Shaping a minibinder against a Rhizophagus BTB domain-containing protein

A lone tyrosine stands out among the isoleucines, phenylalanines and polar side chains of one largely helical site on our target, a BTB domain-containing protein from Rhizophagus. Facing it is a 76-residue minibinder. Every structure and binding outcome here is computed rather than measured.

The target, possibly one domain of the full protein: MESKFWPELMNGLEQLFEKKENYDVIIQAGEEPNVQEIYAHSIILCCQSNYFRSNLREKKDGKFIFKKSNIPPKILENIIRQFISK

The starting binder: PPHLSPKRQAKFREILKQIKESASPKVAKIAEELLGMSLDDAYDKAKEALESEEDYSEADRDYFELIGVLIKRANQ

That tyrosine is the target's Y51, and the binder approaches the site with helices 1 and 4. Each step alters the parent sequence, meaning the best design so far.

Does K29A damage the interface? Result: no, binding is predicted to hold. Neither lysine nor alanine at this helix 2 position keeps contact with the target, which probably explains the indifference. The substitution is not kept.

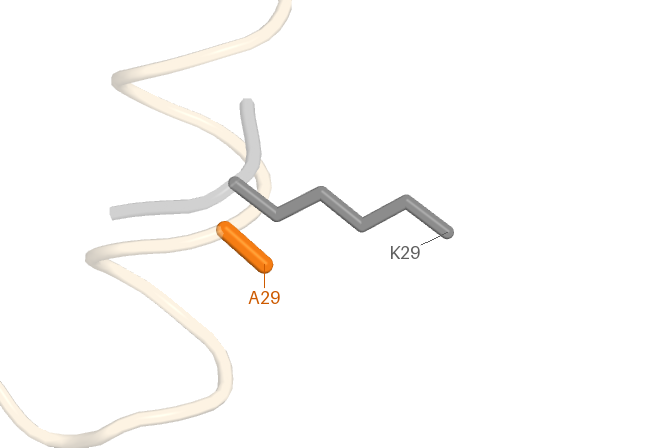
K29A, with the old side chain gray and the new one orange; target residues, blue in the close-ups, are too distant to appear here. Each close-up shows one of several predicted models, with close polar atoms joined by dashes; the text goes by what most predictions agree on, which may be fewer bonds.

What's the verdict on S5G with K11V? Result: unfavourable, with far weaker predicted binding. The binder's S5 sits in a loop without lasting target contact, while K11 on helix 1 grazes the target's Q82. The variant cannot be placed reliably. Glycine may loosen the loop and valine may unsettle the helix, but we cannot separate their effects.

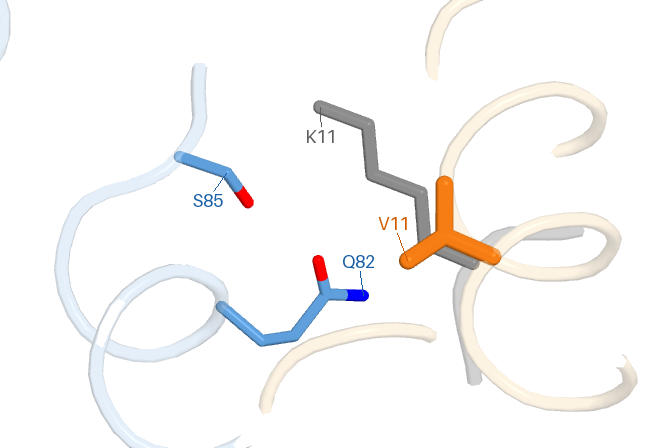
K11V beside target residues Q82 and S85.

Is S5E with K11L an improvement or a regression? Result: a predicted regression. The binder's E5 stays out of the interface, while its L11 lies against the target's N78, R81 and Q82, and further packing appears elsewhere. These added contacts do not explain the loss.

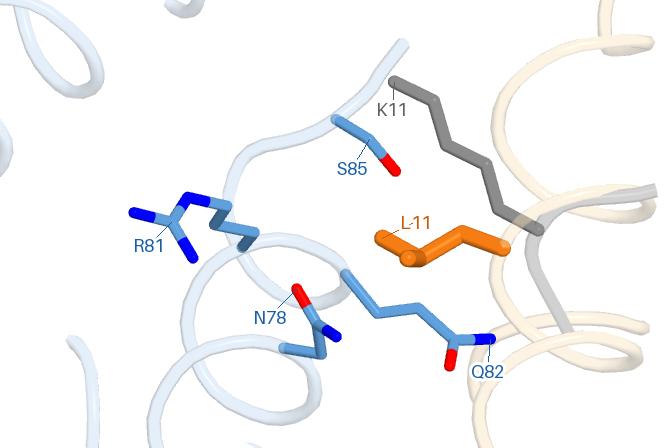
K11L with target residues N78, R81, Q82 and S85.

Would E65R make the binder better? Result: probably not; the prediction is much worse. The glutamate on helix 4 rests against the target's Y51, and with arginine no dependable binding arrangement emerges. Either the extra length or the reversed charge could be responsible.

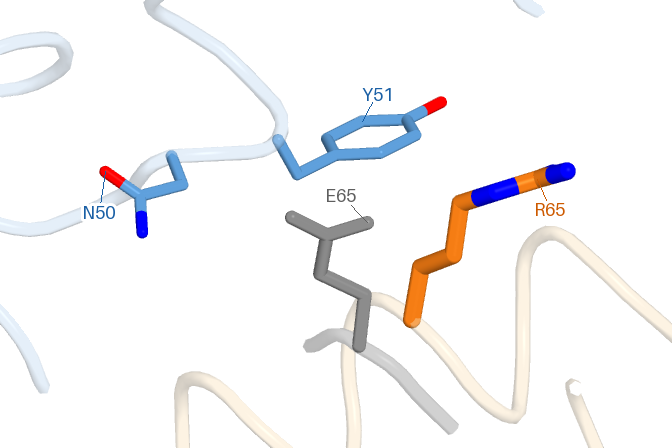
E65R beside target residues N50 and Y51.

Which way does affinity move with A59S? Result: it is expected to stay about level. Alanine on helix 4 touches the target's N70, and serine adds a hydrogen bond to it. The binder's I19 also meets the target's I75. These contacts bring no clear gain, so the starting design remains the parent sequence.

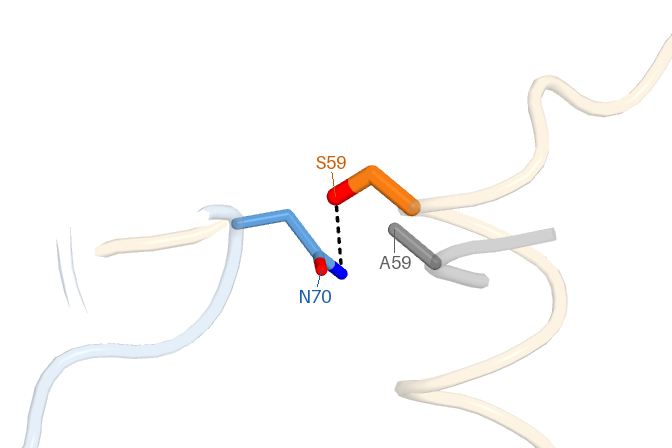
A59S beside target residue N70.

Is the binder worse after D62W? Result: yes, modelled binding weakens. This helix 4 aspartate touches the target's Y51, forms a salt bridge with its K68 and hydrogen-bonds to its N70. Tryptophan leaves the binder's placement uncertain, plausibly because a bulky neutral ring cannot replace those polar links.

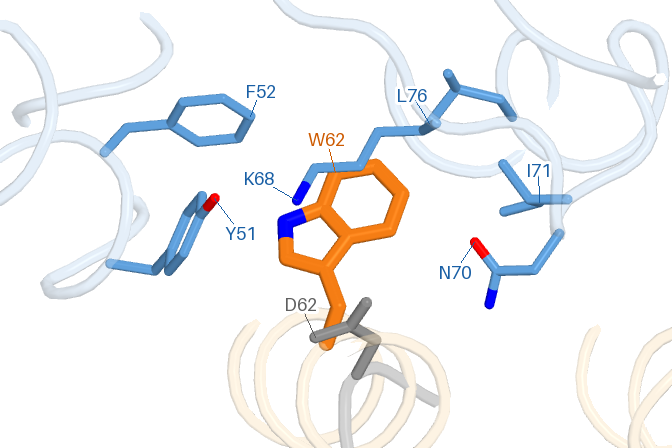
D62W among target residues including Y51, K68, N70 and I71.

Does Y63D harm the interface? Result: yes, predicted binding suffers badly. The tyrosine on helix 4 lies against the target's I71, whereas the aspartate variant yields no trustworthy complex. A short, charged group probably cannot cover that hydrophobic side chain.

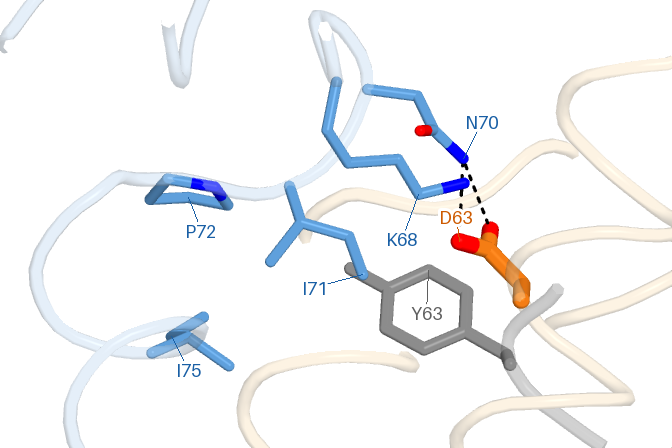
Y63D with target residues K68, N70, I71, P72 and I75.

How should we judge L70Y? Result: unfavourably, with a large predicted loss. Leucine on helix 4 fits against the target's I79 and Q82. With tyrosine the binding geometry is unresolved, suggesting that the larger ring fits poorly here.

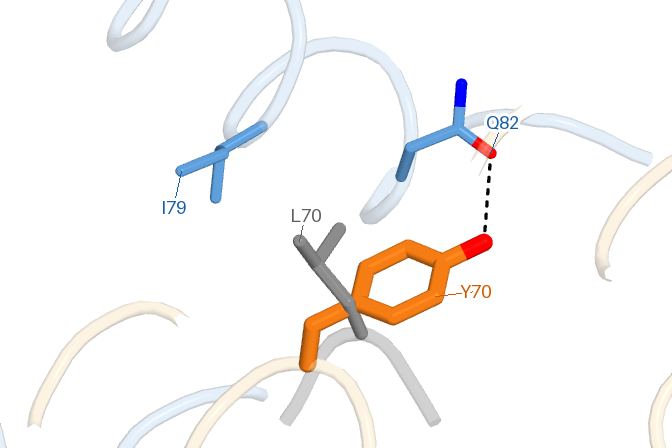
L70Y beside target residues I79 and Q82.

Is A59W with L70I an advance or a setback? Result: a computed setback. The binder's W59 still touches the target's N70 and adds a backbone hydrogen bond, while its I70 keeps leucine's partners, the target's I79 and Q82. The contacts offer no explanation, and either substitution could be at fault. The parent sequence is unchanged.

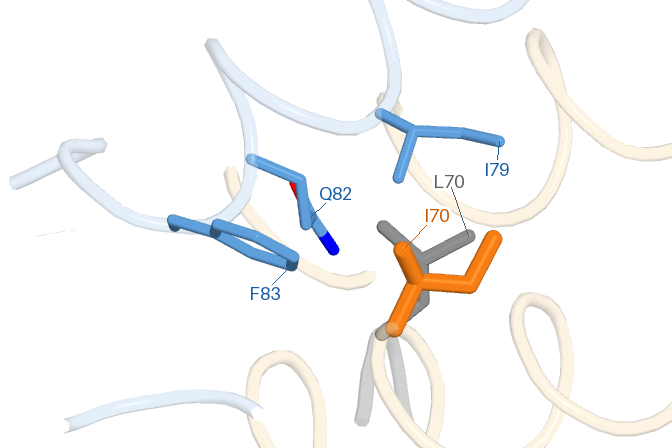
L70I with target residues I79, Q82 and F83.

Would S22A with A59S make a better binder? Result: probably, yes; the predicted gain is large. On helix 1, serine only brushes the target's P72 and I75, whereas alanine settles against that proline. The binder's S59 again hydrogen-bonds to the target's N70, and its I19 meets the target's I75. New hydrogen bonds join binder D62 to target Y51 and binder Y63 to the backbone of target N70, although the binder's R8 and L70 lose some contact.

Since A59S alone makes little difference, the gain seems to need S22A, by itself or in concert with S59. A nonpolar methyl group plausibly suits the proline ring better than a hydroxyl does. Both substitutions enter the parent sequence.

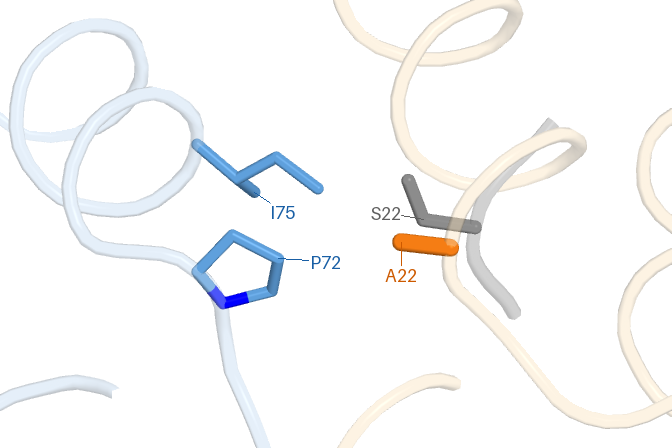
S22A beside target residues P72 and I75.

Where does D62L take the affinity? Result: downward, in the prediction. Leucine contacts the target's Y51, K68 and I71 but gives up aspartate's salt bridge and hydrogen bonds, and the binder's S59 and Y63 lose their bonds to the target's N70. A new salt bridge from binder E58 to target K68 apparently does not compensate. As with tryptophan, losing the carboxylate is a likely cause.

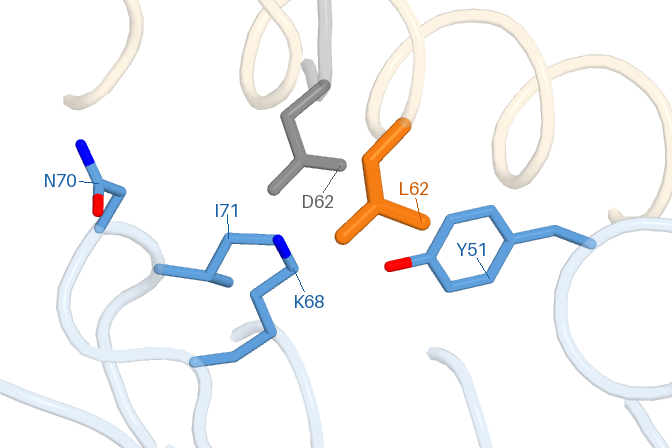
D62L with target residues Y51, K68, N70 and I71.

Does Y63H leave us with a poorer binder than the parent sequence? Result: yes, it is predicted to bind far worse. Histidine keeps the hydrogen bond to the backbone of the target's N70 but loses contact with its I71. Together with Y63D, this suggests that tyrosine's broad hydrophobic surface is what matters.

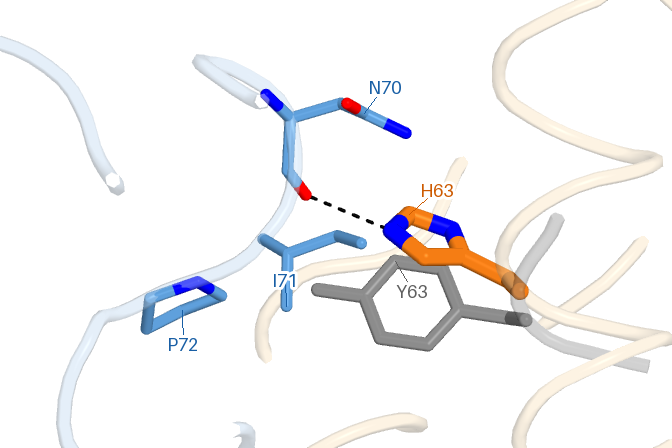
Y63H beside target residues N70, I71 and P72.

Does F12W with L70F damage the interface? Result: yes, binding is expected to suffer. On helix 1, F12 skims the target's Q82, while tryptophan makes no lasting contact. At binder position 70, light contact with the target's I79 and Q82 becomes firmer contact with Q82 alone. Every variant replacing L70 has fared worse, but here we cannot apportion the blame.

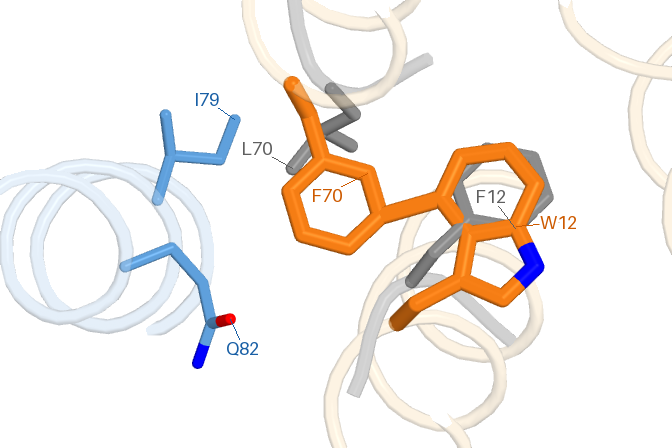
L70F and F12W with target residues I79 and Q82.

What's the verdict on Q18I? Result: unfavourable, with much weaker modelled binding. This helix 1 glutamine lies along the target's K74 and I75 and hydrogen-bonds to its N78. Isoleucine has no polar tip to make that bond, which may be why no convincing complex emerges.

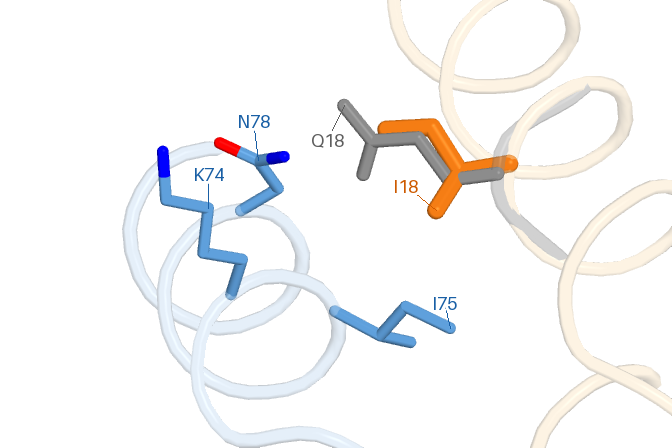
Q18I with target residues K74, I75 and N78.

Is Q18W an improvement or a regression? Result: a large predicted regression. Again the binder has no reliable placement. With both a branched and an aromatic replacement failing, we can infer that glutamine's slender chain and amide suit the target's I75 and N78. None of the substitutions since the S22A pair is kept.

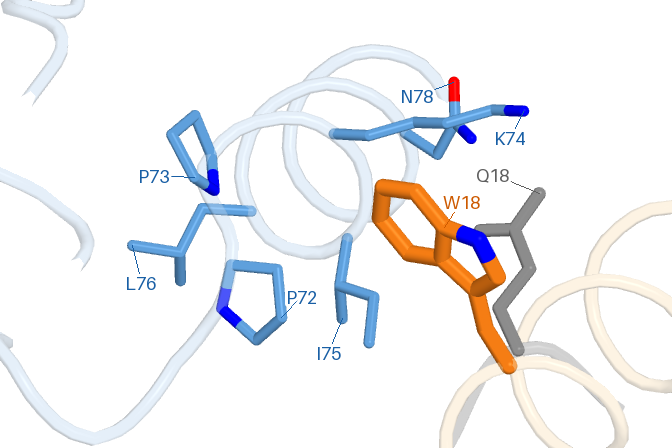
Q18W overlaid on the parent's pose, with target residues including K74, I75 and N78.

Would R73L improve the binder? Result: probably, yes; predicted binding strengthens. Arginine on helix 4 touches the target's Q82 and hydrogen-bonds to the target backbone at Q82 and S85. Leucine instead nestles against the target's Q48, Q82 and F83, so nonpolar packing seems more useful here than those bonds. Meanwhile, binder R8 bonds to the backbone of target S85, and binder V69 reaches target Y51 as binder D62 lets go of it. R73L joins the parent sequence.

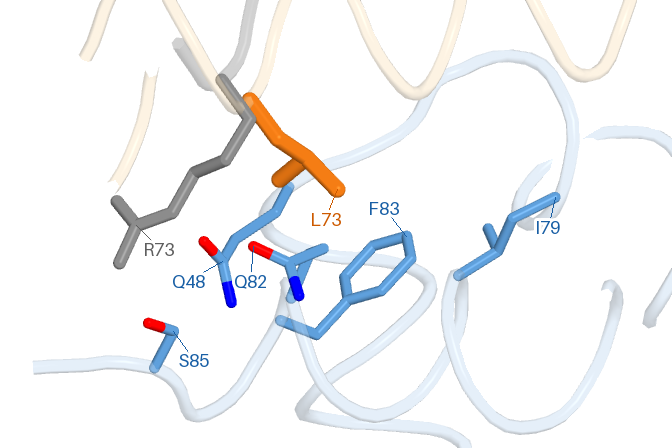
R73L among target residues Q48, I79, Q82, F83 and S85.

Which direction does affinity move with A46L? Result: upward, by prediction. Neither residue at this helix 3 position keeps contact with the target, and the binder's I15 loses its contact with the target's I79, so the interface does not explain the gain. Better packing within the binder is one possibility. A46L is carried forward.

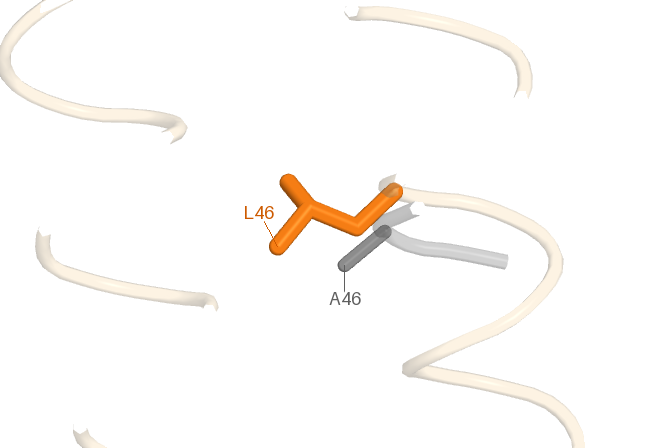
A46L, with no target residue near enough to be drawn.

The best design overall combines S22A, A46L, A59S and R73L. Its interface is modelled with confidence, and it is predicted to bind far better than the start.

Its sequence: PPHLSPKRQAKFREILKQIKEAASPKVAKIAEELLGMSLDDAYDKLKEALESEEDYSESDRDYFELIGVLIKLANQ

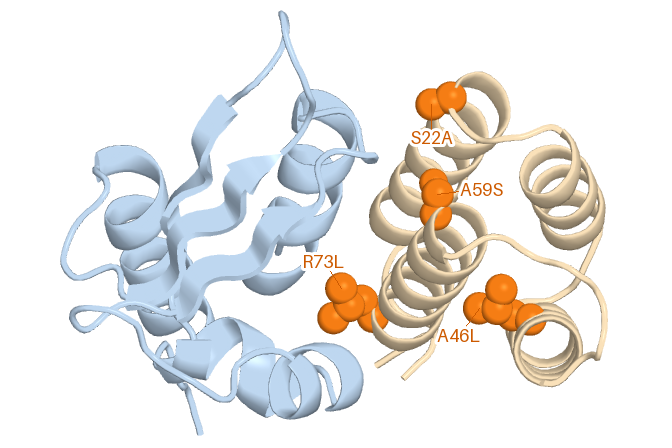
The whole final complex, with the target pale blue, the binder pale orange and the substituted side chains as orange spheres.

What, then, does this target want? Along binder helix 4, the predictions favour nonpolar side chains at L66, V69, L70 and L73, covering the target's Y51, I79 and F83. Beside these they favour tyrosine at 63 against the target's I71, glutamate at 65 against its Y51, and aspartate at 62 linking its K68 and N70. On helix 1, they favour glutamine at 18 for the target's N78 and alanine at 22 for its P72, the latter tested only alongside serine at 59. Away from the interface, they prefer leucine to alanine at binder position 46.

The predictions argue against hydrophobic replacements at binder positions 18 and 62, smaller polar residues at 63, arginine at 65 and tyrosine at 70. The paired changes at 5 and 11, and those involving 70, also fare poorly even where contacts are added, so a new contact is never enough reason to keep a substitution.